# Changes to a minibinder against a Synchytrium ubiquitin-like protease family protein

The target was the ubiquitin-like protease family profile domain-containing protein from Synchytrium, possibly a single domain of it.

Target sequence: MPYLSYGDVQLSRDDVELLKAPNWINDSLIEFYYEYLERELFPTSSGICFLRPALVQLIAHQEDPTQLKHALPTDLQHQRAIFCPLTDVTDNSAGGSHWSLLVFFRDTNTFYYYDSYGNYNVPSAKYKLAKLYAAFTNDTSSAPAFAEVTTPSQINGYDCGCYVLAISDILAKRLHSVFSSRKSVEVTGKPGDLAQWNISKLLPPEEIHQYRERVRQLIEELRN

Starting binder, 63 residues: VSREERLRLQILGTYELPIKKVPPGSPDQKLYKARHAKAKTSNYEELLVQYREVKKDFRLVFG

This is the structural model for those sequences.
Amino acid sequence: MPYLSYGDVQLSRDDVELLKAPNWINDSLIEFYYEYLERELFPTSSGICFLRPALVQLIAHQEDPTQLKHALPTDLQHQRAIFCPLTDVTDNSAGGSHWSLLVFFRDTNTFYYYDSYGNYNVPSAKYKLAKLYAAFTNDTSSAPAFAEVTTPSQINGYDCGCYVLAISDILAKRLHSVFSSRKSVEVTGKPGDLAQWNISKLLPPEEIHQYRERVRQLIEELRN
Amino acid sequence: VSREERLRLQILGTYELPIKKVPPGSPDQKLYKARHAKAKTSNYEELLVQYREVKKDFRLVFG
């Protein structure tokens, strides 16, 4: 019996125990948080898609990702922003040692790369880029742009998954506001280059650390 | 397509390449073929359980 069943996600007690520092966040916890963001805050009608880690790997290892069709989220080709959690694993195998985040922004035809450990997963991102792009655009002949975004460095060896969650929150909220720009005079109305969005001040280590308890409380709320 | 059919297709897709890559007739190939076949006829609740097995086989797990 799972500890939590929420949408398409099932969490075990062992998964939930990973929220205790210094454990590493696993793929199931990222998948849970993305299910929550999609269901409660940013539905697919918002133009934002949160790919689950297992689906990123599925796409990356297809001979022809354009044939995945209905295995992919509904209307993926029309989503303006697609969030792709990324490990260092480049082959079709299990494991990994580091989480980073790749965000495709259709308006700029660019993948934006966020890594709390410098450029550790850039080889993995570049290995997977063409397959992801083909799945998102049905284009197998062009190459998208790739931009490494300045990201605060993690201060310990185990919080990279929390950075993925925090960056996803910040970016999704800002993109949602921009996409709804006719409602807000404070937004310039131009999404622009995401690499120029300074998010570093929103990612102090104290904020990152709080994500573990925030997710634990959310899981307990959803159990009740 | 429905959430059930999307989940089924994701499970089927996940096993298709491994079935081709492992040695023919190996225990792993037999297992992957059986899981692939089971997904074709499973309902949504059964597919959720099978998706957990997918993650065990191909899990991105740290710590």

All structures and binding effects described here were computed, and none was measured.

## Mutant 1: p.Arg6His

The model suggested that p.Arg6His left affinity for the target lower than in the starting design. Arg6, in the binder's first helix, had lain against a target loop, packing on Ala71 and hydrogen bonding to Thr74. The mutant could not be placed on the target with confidence, so its contacts were unknown. Histidine is shorter and less flexible than arginine, and may have been unable to reach along the loop in the same way.

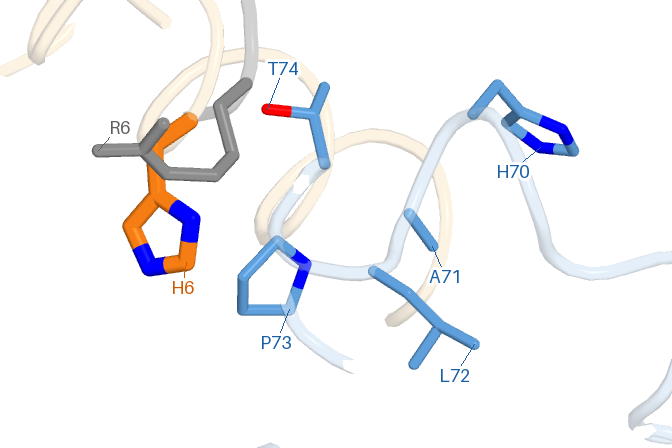
Close-up of p.Arg6His near target residues Ala71 and Thr74, with the old side chain in gray, the new one in orange and the target's residues in blue. The close-ups each come from a single predicted structure, whose polar contacts are dashed; only those that persist from model to model count as bonds in the text.

## Mutant 2: p.Arg6Ala

When p.Arg6Ala was made in the starting design, recognition of the target was predicted to deteriorate. Again no reliable binding arrangement emerged. Alanine suits a helix, but its methyl group offers little packing surface for the target's Ala71 and no hydrogen bond for Thr74. Both replacements hinted that arginine's length or charge mattered here, and Arg6 was kept.

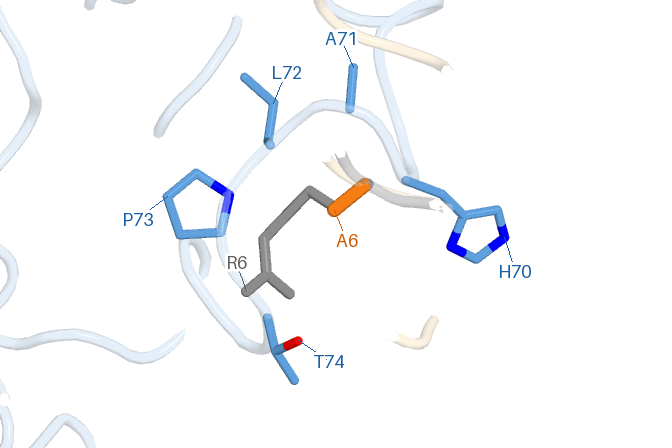
The p.Arg6Ala mutant laid onto the earlier design's pose, beside target residues His70 to Thr74.

## Mutant 3: p.Leu48Tyr

Judged against the best design so far, still the starting one, the p.Leu48Tyr mutant had a looser predicted hold on the target. Leu48, in the binder's third helix, had rested on the target's loop residue Asp8. A longer, rigid aromatic side chain may have crowded that spot, although the mutant's placement was too uncertain to show it. The leucine stayed.

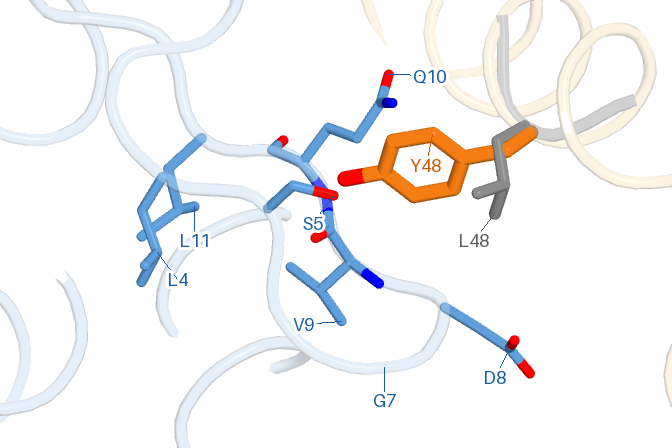
The p.Leu48Tyr mutant laid onto the earlier design's pose, with target residues including Asp8, Val9 and Gln10.

## Mutant 4: p.Tyr44Trp

In the presence of p.Tyr44Trp, computed binding appeared diminished relative to the starting design. Tyr44, one turn before Leu48 on the binder's third helix, had made a hydrogen bond to the target's Asp8. Tryptophan removes the hydroxyl and presents its own donor at a different angle, on a bulkier ring. That plausibly suited the aspartate less well, but there was no dependable model of the complex to inspect. The change was dropped.

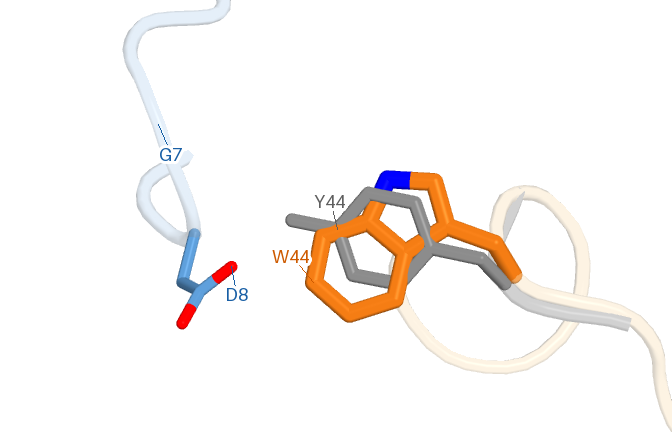
The p.Tyr44Trp mutant laid onto the earlier design's pose, next to the target's Gly7 and Asp8.

## Mutant 5: p.Tyr44Arg

With p.Tyr44Arg, affinity for the target was expected to increase greatly over that of the starting design. Where the binder's tyrosine had offered a neutral hydrogen bond, Arg44 formed a salt bridge with the target's Asp8 and also hydrogen bonded to the backbone of Gly7. A guanidinium group combines positive charge with several donors, so it can serve a carboxylate and a neighboring carbonyl at once. That probably suited this loop better than either aromatic residue.

The binder also shifted on the target. Its Arg3, already paired with Asp8 and close to the like-charged Arg39, gained salt bridges to the target's Glu35 and Glu38 while approaching Arg52 of the target as well. At the binder's far end, Leu60 and Phe62 came away from the target's Thr87 and Trp24, respectively. The gain could therefore have reflected the new seating as well as the local bonds. This mutant became the best design so far.

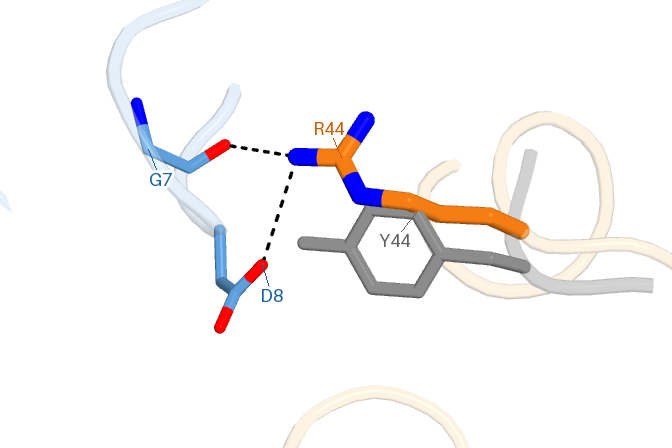
Close-up of p.Tyr44Arg with the target's Gly7 and Asp8.

## Mutant 6: p.Tyr51His

The predicted consequence of adding p.Tyr51His to the Arg44 design was a large loss in complex formation. Tyr51, in the binder's third helix, had hydrogen bonded to the target's Glu31 and packed against both Glu31 and Ala54. Histidine preserved the interactions with Glu31 but no longer met Ala54.

The pose moved too. The binder's Leu48, Lys55 and Phe58 lost their packing on the target's Gln10, Ala54 and Gln57, respectively. In exchange, binder residues Leu17, Arg59 and Leu60 picked up contacts with the target's Asn92, Gly95 and Asp27, as in the starting design. Keeping the hydrogen bond was evidently insufficient, and the larger tyrosine may have been needed to seat the whole helix. Tyr51 was retained.

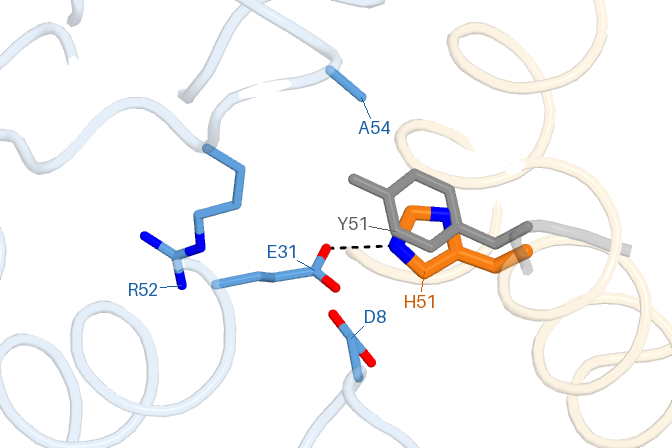
Close-up of p.Tyr51His among the target's Asp8, Glu31, Arg52 and Ala54.

## Mutant 7: p.Gly13Phe

The model indicated that p.Gly13Phe raised affinity above that of the best design so far. Gly13, in the binder's first helix, had only grazed the target's Leu58. Phenylalanine packed against Leu58, Leu68 and Ala71, a nonpolar patch that glycine had no side chain to cover. Burying that surface was the likely benefit, and replacing glycine also tends to steady a helix.

The binder's Tyr51 lost its packing on the target's Ala54, so that contact alone was unlikely to explain the large loss in mutant 6. The design carrying both Phe13 and Arg44 became the best so far.

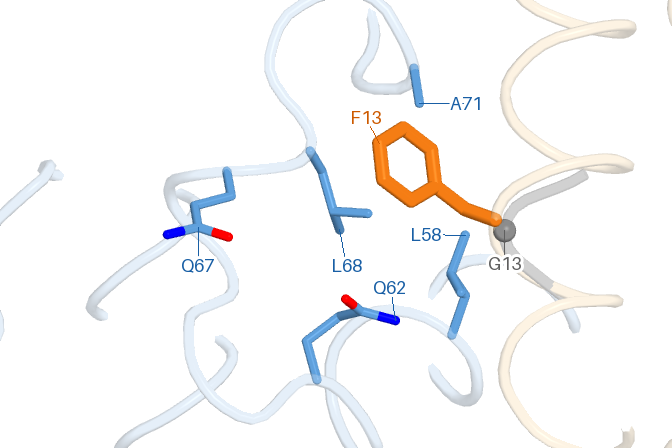
Close-up of p.Gly13Phe with target residues including Leu58, Leu68 and Ala71.

## Mutant 8: p.Leu17Thr

Once p.Leu17Thr was introduced into that design, predicted recognition of the target deteriorated sharply. Leu17, a turn beyond Phe13 in the binder, had packed on His61 in a target helix. Threonine merely brushed His61 and Gln62, and the binder's Tyr51 also stopped packing on the target's Glu31. Being short, polar and branched next to the backbone, threonine probably covered the histidine poorly and may have been less comfortable in the helix. The change was discarded.

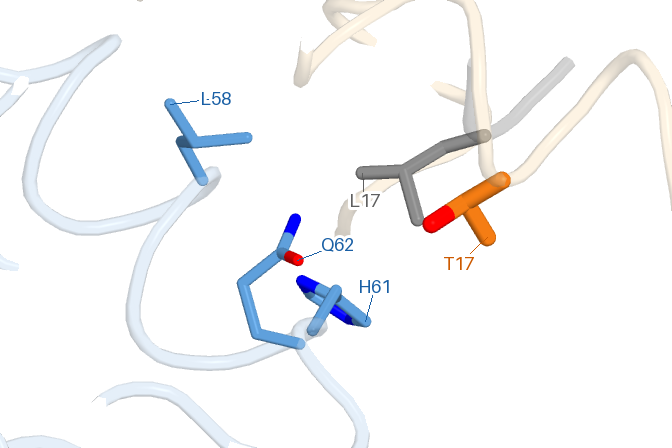
Close-up of p.Leu17Thr facing the target's Leu58, His61 and Gln62.

## Mutant 9: p.Leu9Tyr

Compared with the best design so far, the p.Leu9Tyr mutant's modelled hold on the target was neither clearly firmer nor looser. Leucine and tyrosine at this position in the binder's first helix both packed on the target's His70 and Ala71, so the larger ring found no new partner.

The binder's Arg6 lost its hydrogen bond to the target's Thr74. Either the tyrosine compensated, or that bond was only part of what made arginine preferable to histidine and alanine. Leu9 remained in place.

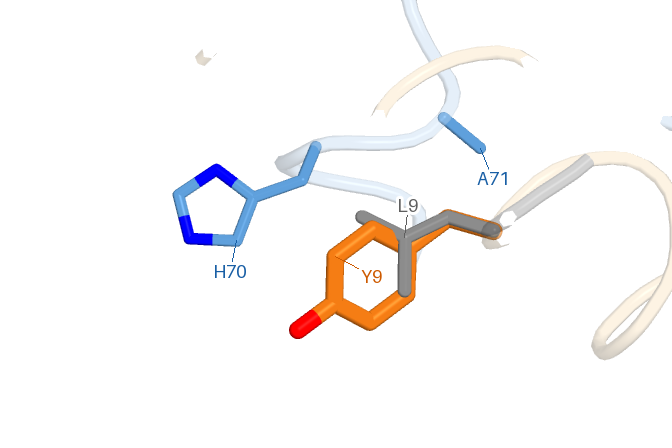
Close-up of p.Leu9Tyr alongside the target's His70 and Ala71.

## Mutant 10: p.Arg3Tyr

With p.Arg3Tyr present, predicted binding appeared weaker than in the best design so far. Arg3, at the start of the binder's first helix, had sat in a mixed electrostatic setting, bridging to the target's Asp8, Glu35 and Glu38 while lying near its Arg39 and Arg52. Tyrosine gave up those attractions and repulsions and simply packed on Asp8. The binder's Tyr51 regained contact with the target's Ala54.

The missing salt bridges were one possible cause, and an aromatic ring fitting poorly among charged groups was another. This mutant alone could not separate them, and it was not carried forward.

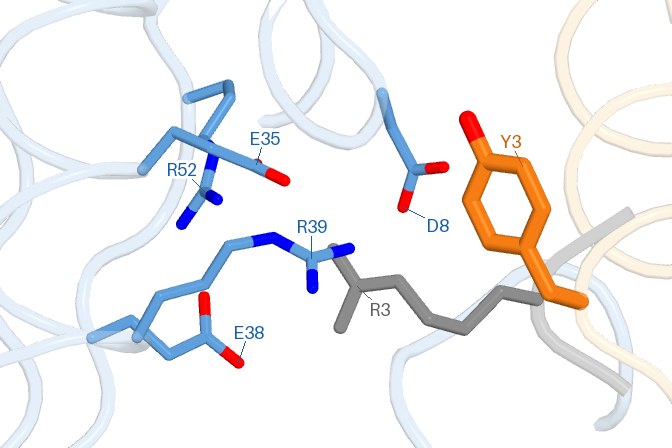
Close-up of p.Arg3Tyr with the target's Asp8, Glu35, Glu38, Arg39 and Arg52.

## Mutant 11: p.Phe13Glu

In the case of p.Phe13Glu, affinity was expected to fall far below that of the best design so far. Glutamate still packed on the target's Leu58 and Leu68 but lost Ala71, while the binder's Tyr51 again reached the target's Ala54. The contacts looked similar, yet the chemistry was very different. A carboxylate pressed against leucines must shed water without gaining a polar partner, which probably accounted for much of the loss. Phe13 was kept.

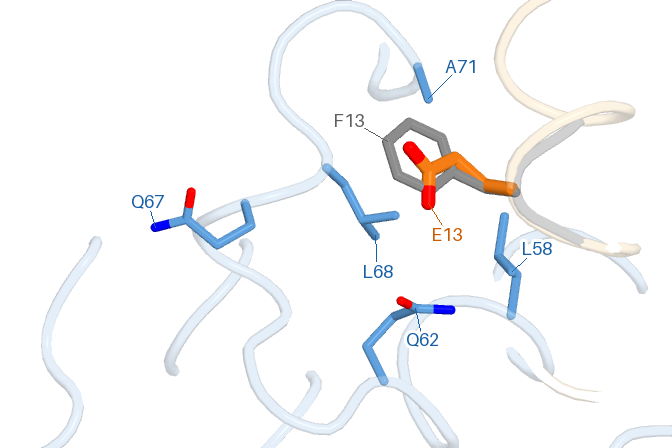
Close-up of p.Phe13Glu near the target's Leu58, Leu68 and Ala71.

## Mutant 12: p.Leu17Met

According to the model, p.Leu17Met left affinity lower than in the best design so far. Methionine maintained the binder's packing on the target's His61 and extended it to Leu58, so the contacts did not explain the decline. Its more flexible chain may have cost more to immobilize than the added packing returned. The leucine was retained.

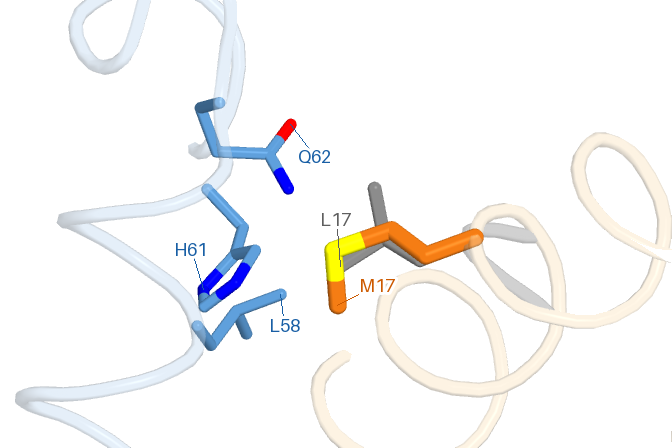
Close-up of p.Leu17Met with the target's Leu58, His61 and Gln62.

## Mutant 13: p.Leu17Phe

When p.Leu17Phe was made, recognition was predicted to worsen relative to the best design so far. The ring packed on the target's Leu58 and Gln62 as well as His61, and the binder's Gln10 also gained a contact with Leu58. Once more, a broader footprint gave no account of the result. Since threonine, methionine and phenylalanine all fell short, leucine's particular size and shape seemed to fit best, and it stayed.

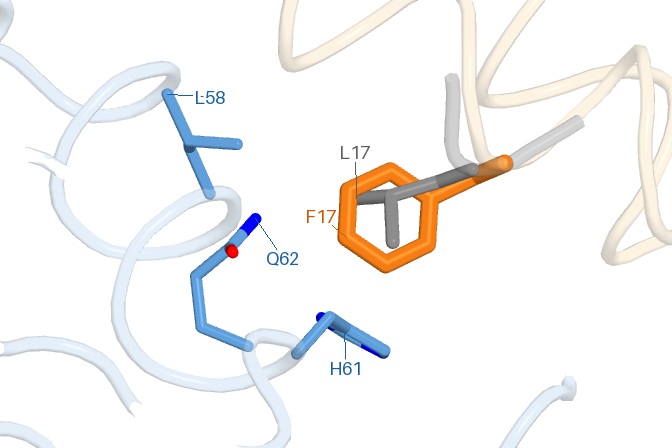
Close-up of p.Leu17Phe beside the target's Leu58, His61 and Gln62.

## Mutant 14: p.Arg3Gln

Set against the best design so far, the p.Arg3Gln mutant had about the same predicted grip on the target. Glutamine made only glancing contact with the target's Asp8, abandoning the salt bridges to Asp8, Glu35 and Glu38 but also avoiding the repulsion from Arg39 and Arg52.

Those effects may have roughly cancelled, particularly as exposed salt bridges often contribute little. This suggested that the loss in mutant 10 came from the tyrosine itself more than from removing the charge. With no clear gain, the binder kept Arg3.

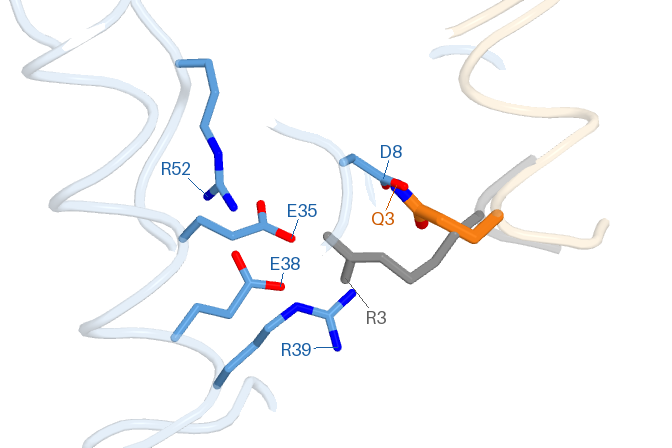
Close-up of p.Arg3Gln among the target's Asp8, Glu35, Glu38, Arg39 and Arg52.

## Mutant 15: p.Phe58Leu

In the presence of p.Phe58Leu, modelled binding appeared reduced relative to the best design so far. Phe58, late in the binder's third helix, had packed on the target's Gln57 and His61, whereas leucine made no lasting contact. The binder's Phe62 also left His61, and its Lys55 stopped packing on the target's Glu31. The ring's reach and flat face probably helped hold this end of the helix down. The change was not adopted.

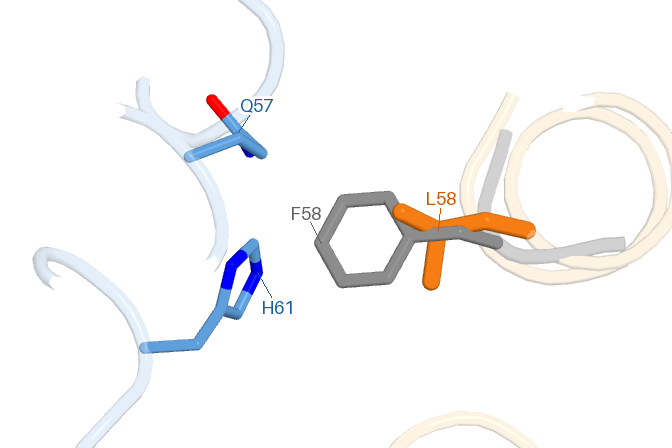
Close-up of p.Phe58Leu with the target's Gln57 and His61.

## The final design and what the target favored

The best design overall was mutant 7, p.Gly13Phe/p.Tyr44Arg. It was predicted to bind far better than the starting design, and its interface was modelled with confidence.

Final sequence: VSREERLRLQILFTYELPIKKVPPGSPDQKLYKARHAKAKTSNREELLVQYREVKKDFRLVFG

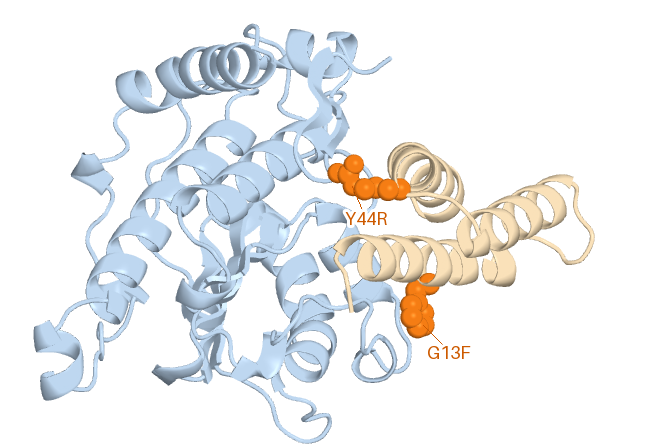
The whole final complex, with the target in pale blue, the binder in pale orange and the side chains from p.Gly13Phe/p.Tyr44Arg as orange spheres.

On the binder's third helix, the predictions favored arginine at position 44 for the target's Gly7 and Asp8, leucine at 48 against Asp8 and Gln10, tyrosine at 51 for Glu31, and phenylalanine at 58 over Gln57 and His61. The binder's Arg52 and Lys55 supplied salt bridges to the target's Asp15 and to Asp27 and Glu31, respectively, although neither was varied.

On the first helix, they favored a large hydrophobic residue at 13 to cover the target's Leu58, Leu68 and Ala71, leucine at 17 against His61, and arginine at 6 along the loop from Ala71 to Thr74. Position 9 accepted leucine or tyrosine, and position 3 accepted arginine or glutamine.

The predictions argued against a negative charge at binder position 13, the smaller residues tried at 6, 17, 51 and 58, and the aromatic replacements tried at 3, 17, 44 and 48. Matching charge to the target's Asp8 loop and nonpolar surface to its leucine patch was favored over simply adding contacts.